A flat sheet of β-strands gives a binder little to hold on to. At this site on mannose-6-phosphate isomerase from Pseudomonadota, valines, isoleucines and phenylalanines lay among histidine and charged side chains, so a helical minibinder had to cover nonpolar surface without stranding the polar groups beside it. All structures and binding effects described here came from computer modelling, and none was measured.

Target sequence: MIQPSQPDNPRTQRPWGWYETVSEAPGFKIKRIGVHPGQQISLQKHRHRAEHWVVVQGVAHVTLDEQVFDLTVGQACDIALGQVHRLANQTPDAVEIVEVQFGDELREDDIIRLSDDYGRL

Starting binder, 81 residues: MESPAERYARAARRALRRAEDGDVEAVARRLRRELRRLGSLRSRVIVAAQILARAARGSDPQYDELSRLVFDELREEARRQ

At the start, the binder's third helix lay across the sheet, with R42, V45 and I46 around target F102, and Q50, L52 and A53 farther along. The fourth helix added F71, R75 and R79 along the edge. This design served as the first lead, and each mutant was built from, and compared with, the current lead.

## Mutant 1: position 56

Replacing A with L at position 56 made predicted binding stronger. In the third helix, alanine had grazed target R32, V56 and E96, whereas leucine only brushed target V56. A larger nonpolar group may suit that valine, but such faint contacts did not explain the gain. This mutant became the current lead.

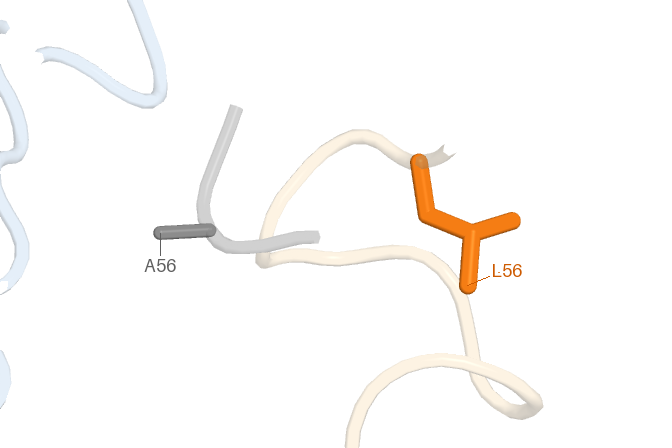
A to L at position 56, with no target residue near enough to draw; close-ups show old side chains in gray, new ones in orange and target residues in blue. Each close-up shows one of several predicted models, with close polar atoms joined by dashes; the description keeps to bonds found in a majority of the models.

## Mutant 2: position 42

Changing R to Y at position 42 was predicted to diminish binding. Both side chains rested against target F102, so the contacts gave no clear cause. Arginine's charge or flexibility may have mattered, and the lead kept it.

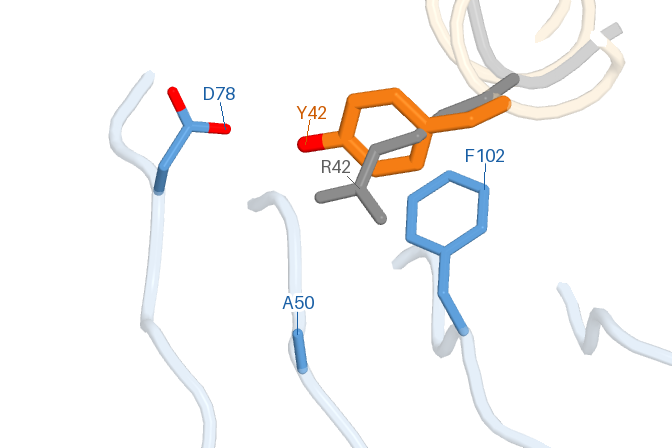
R to Y at position 42, with target A50, D78 and F102.

## Mutant 3: position 64

D to L at position 64 was predicted to be tolerated. This fourth-helix aspartate had formed a salt bridge with target R32, while leucine made no lasting contact. The bridge apparently contributed little, as can happen when water competes for both charges. The lead was unchanged.

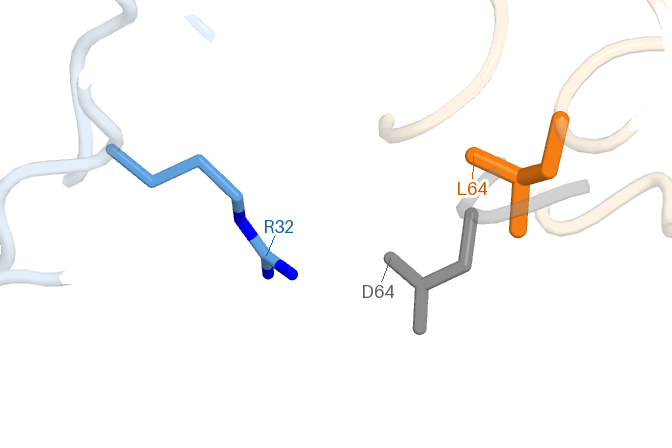
D to L at position 64, with target R32.

## Mutant 4: position 41

With L to I at position 41, predicted binding was weaker. Neither residue touched the target consistently, but binder R57 gained contact with target V56 and binder R75 lost target A25. Isoleucine branches close to the backbone and may have nudged the third helix. Leucine stayed.

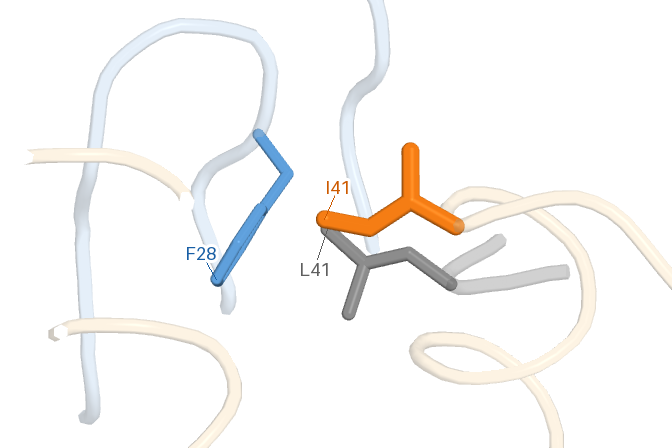
L to I at position 41, with target F28.

## Mutant 5: positions 50, 54, 56 and 57

This mutant combined Q to M at position 50, R to N at position 54, L to F at position 56 and R to N at position 57, and was expected to hurt binding badly. M50 lay against target V54 but gave up glutamine's hydrogen bond to target H52. N54 lost arginine's hydrogen bond to the backbone of target G74 and merely grazed target V56. F56 and N57 made only glancing contacts.

Binder R75 gained a hydrogen bond to target S23. The bonds lost from the third helix may have outweighed it, though no single replacement could be blamed. None was kept.

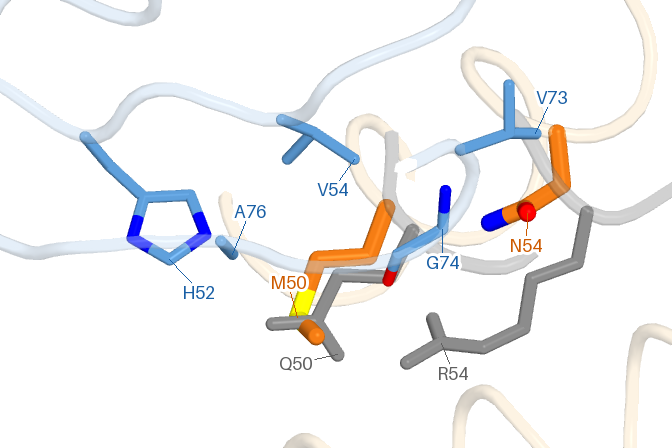
Q to M at position 50 and R to N at position 54, with target H52, V54, V73, G74 and A76.

## Mutant 6: position 50

Q to H at position 50 was predicted to boost binding greatly. Histidine preserved the hydrogen bond to target H52 and also settled against target V54, while binder R57 gained contact with target V56. The ring probably suited this boundary between polar and nonpolar surface: in the current lead glutamine had supplied the bond, and in the previous mutant methionine the packing, but histidine offered both. It was carried into the new lead.

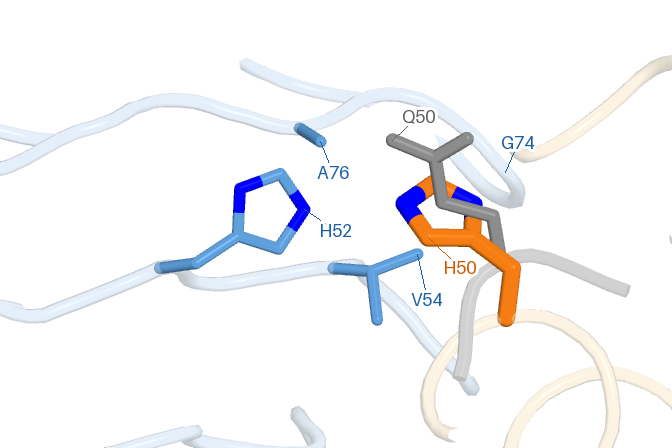
Q to H at position 50, with target H52, V54, G74 and A76.

## Mutant 7: positions 8, 52, 68 and 71

Together, Y to I at position 8, L to Y at position 52, R to L at position 68 and F to M at position 71 were predicted to be advantageous. Y52 retained leucine's contacts with target V22 and V98 and extended to target I2 and R32. M71 kept phenylalanine's partners, target S23 and I30, and added target V22. Binder A53 also reached target V98, while positions 8 and 68 remained without lasting contacts.

A long aromatic ring and a flexible methionine plausibly covered the sheet more fully, but their contributions were not separated. All four replacements entered the lead.

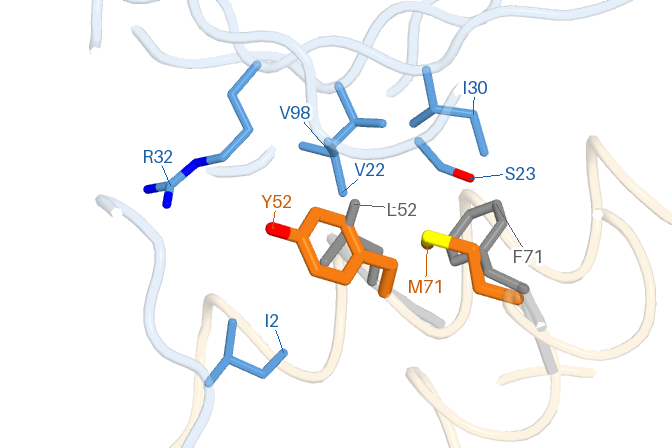
L to Y at position 52 and F to M at position 71, with target I2, V22, S23, I30, R32 and V98.

## Mutant 8: position 57

After R to I at position 57, predicted binding was much weaker. Isoleucine met target V56 and V73, just as arginine had. Elsewhere, binder E6, A53 and M71 lost target G74, V98 and S23, respectively, although binder L74 gained target F28. This suggested that the short, branched side chain altered how the whole binder sat. Arginine was retained.

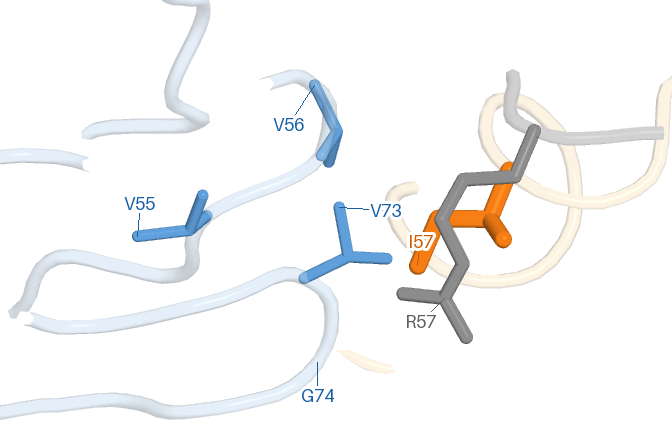
R to I at position 57, with target V55, V56, V73 and G74.

## Mutant 9: position 59

S to G at position 59 was predicted to be highly damaging. Neither residue, in the loop after the third helix, had a steady target partner. Yet binder E6, R57 and M71 lost target G74, V56 and V22, respectively, while binder V45 gained target V100. Glycine may have loosened the link between the contacting helices. The lead kept serine.

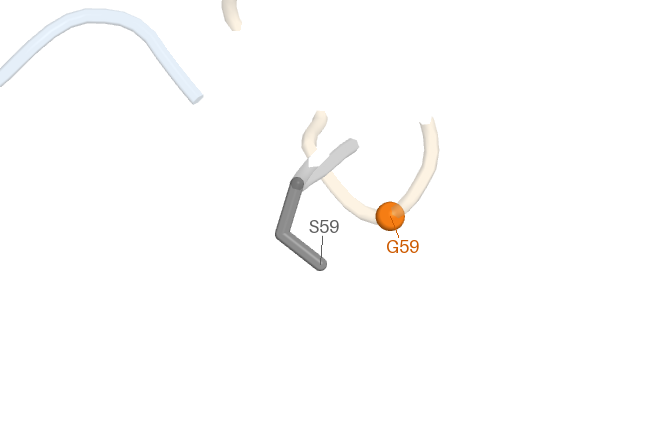
S to G at position 59, with no target residue near enough to draw.

## Mutant 10: position 57

Replacing R with W at position 57 was predicted to diminish binding sharply. Tryptophan touched target V73 but not V56, and binder E6 and M71 again lost target G74 and S23. As both isoleucine and tryptophan fared poorly, the position seemed to favor a flexible chain that could lie along the valines and end in a charge. R57 stayed.

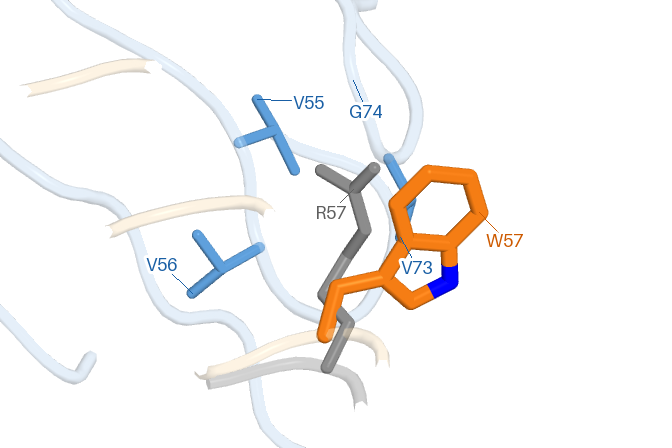
R to W at position 57, with target V55, V56, V73 and G74.

## Mutant 11: position 75

R to E at position 75 was expected to hurt. Arginine had lain along target E24 and A25; glutamate kept A25 and hydrogen-bonded to target S23, but left E24. Placing a negative charge near that acidic residue probably cost more than the new bond returned. The replacement was dropped.

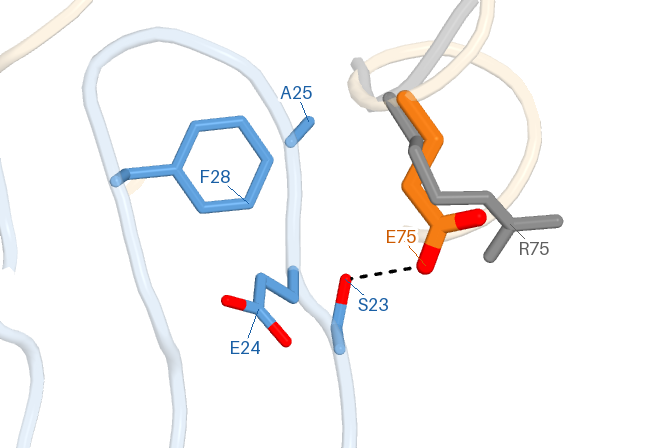
R to E at position 75, with target S23, E24, A25 and F28.

## Mutant 12: position 19

A to S at position 19 left predicted binding about the same. This loop position had no persistent target contact with either side chain, and the lead stood.

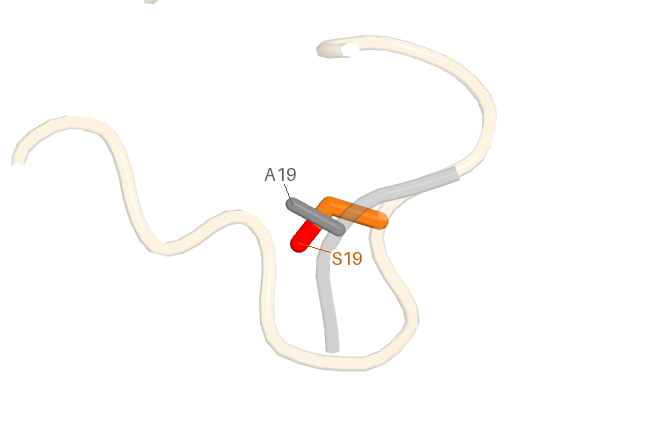
A to S at position 19, with no target residue near enough to draw.

## Mutant 13: positions 45, 46, 64 and 71

The combination of V to A at position 45, I to T at position 46, D to T at position 64 and M to L at position 71 was predicted to be tolerated. A45 only skimmed valine's former partners, target F28, I30 and F102, along with V100. T46 kept target H52 but lost F102. T64 gave up the backbone hydrogen bonds and packing that aspartate now had with target M1 and I2, and L71 loosened the hold on target V22, S23 and I30.

Meanwhile, binder L41 reached target G27 and F28, and binder L74 reached target F28, which may have compensated. The current lead remained in place.

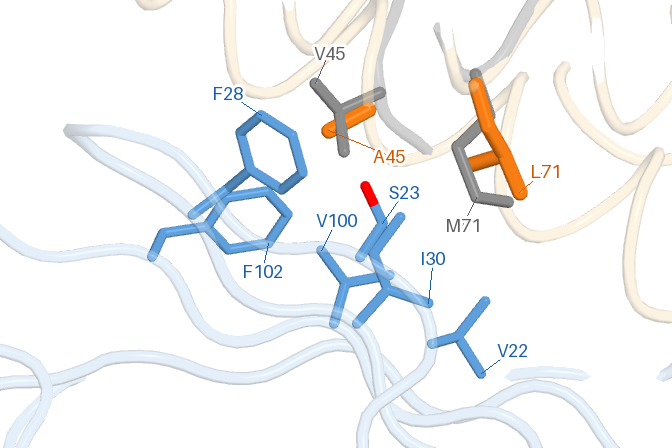
V to A at position 45 and M to L at position 71, with target V22, S23, F28, I30, V100 and F102.

## Mutant 14: position 39

G to P at position 39 had little effect on predicted binding. Neither residue engaged the target, and this loop apparently accommodated proline's stiffer backbone. The replacement was not adopted.

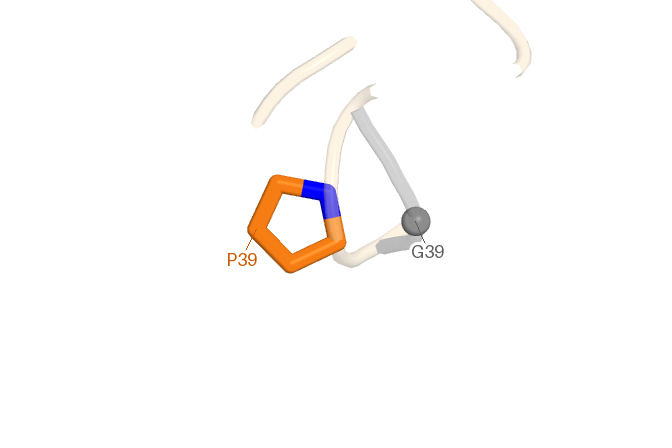
G to P at position 39, with no target residue near enough to draw.

## Mutant 15: positions 6, 52, 74 and 78

With E to R at position 6, Y to L at position 52, L to Y at position 74 and A to S at position 78, predicted binding was far weaker. L52 kept target V98 but lost I2, V22 and R32, and binder A53 slipped off target V98. R6 still met target G74, and Y74, like leucine, just brushed target F28. S78 stayed against F28 and added a hydrogen bond to the backbone of target P26.

Losing tyrosine's reach at position 52 was a plausible cause, although this mutant did not isolate it. The lead took none of these replacements.

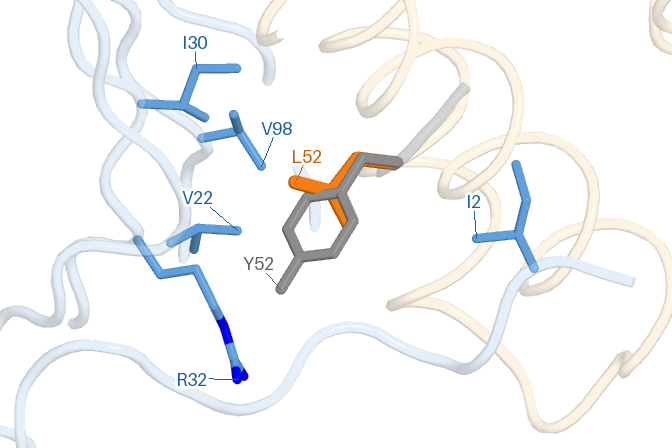
Y to L at position 52, with target I2, V22, I30, R32 and V98.

## Mutant 16: position 34

E to R at position 34 was predicted to be neutral. The charge was reversed in the second helix, where neither side chain held a target contact. Glutamate remained.

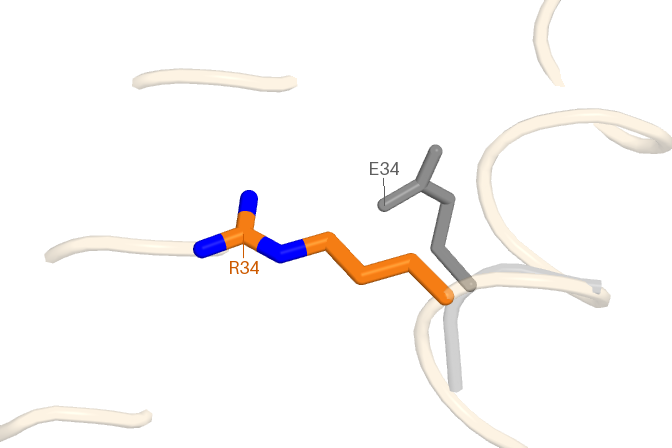
E to R at position 34, with no target residue near enough to draw.

## Mutant 17: position 6

Changing E to H at position 6 was predicted to be damaging. Both residues lay against target G74 from the first helix, leaving the loss unexplained by contacts. Negative charge may have helped here, which would also fit the earlier mutant containing R6. The lead kept glutamate.

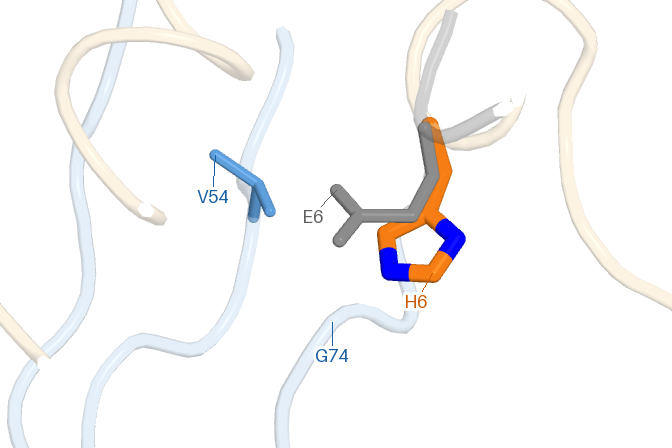
E to H at position 6, with target V54 and G74.

## The final design and its target

The best design overall was mutant 7, which carried I8, H50, Y52, L56, L68 and M71. Its predicted binding was much stronger than the starting binder's, and its interface was modelled with confidence.

Final binder: MESPAERIARAARRALRRAEDGDVEAVARRLRRELRRLGSLRSRVIVAAHIYARALRGSDPQYDELSLLVMDELREEARRQ

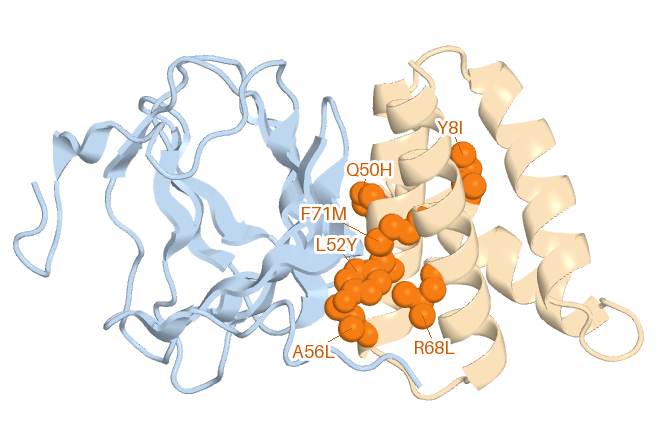
The final complex, with the target pale blue, the binder pale orange and the side chains that differ from the start as orange spheres.

The predictions favored an interface carried mainly by the binder's third helix. Position 50 did best with a ring that could hydrogen-bond to target H52 while covering V54. Leucine was preferred to alanine at position 56, where it finally lay against target I2, R32 and V56. Tyrosine at position 52 and methionine at position 71 spread over the patch around target V22, though their support came only from combined replacements. Binder V45 and I46 covered the region around target F102, but smaller residues were tolerated there in combination, and the polar contacts of binder D64 appeared dispensable.

Arginine was favored at binder positions 42, 57 and 75, beside target F102, V56 and V73, and E24, respectively, as was glutamate at position 6. The predictions argued against tyrosine at 42, isoleucine or tryptophan at 57, glutamate at 75 and histidine at 6. They also disfavored isoleucine at 41 and glycine at 59, positions that probably helped seat the helices on the sheet without steadily touching it.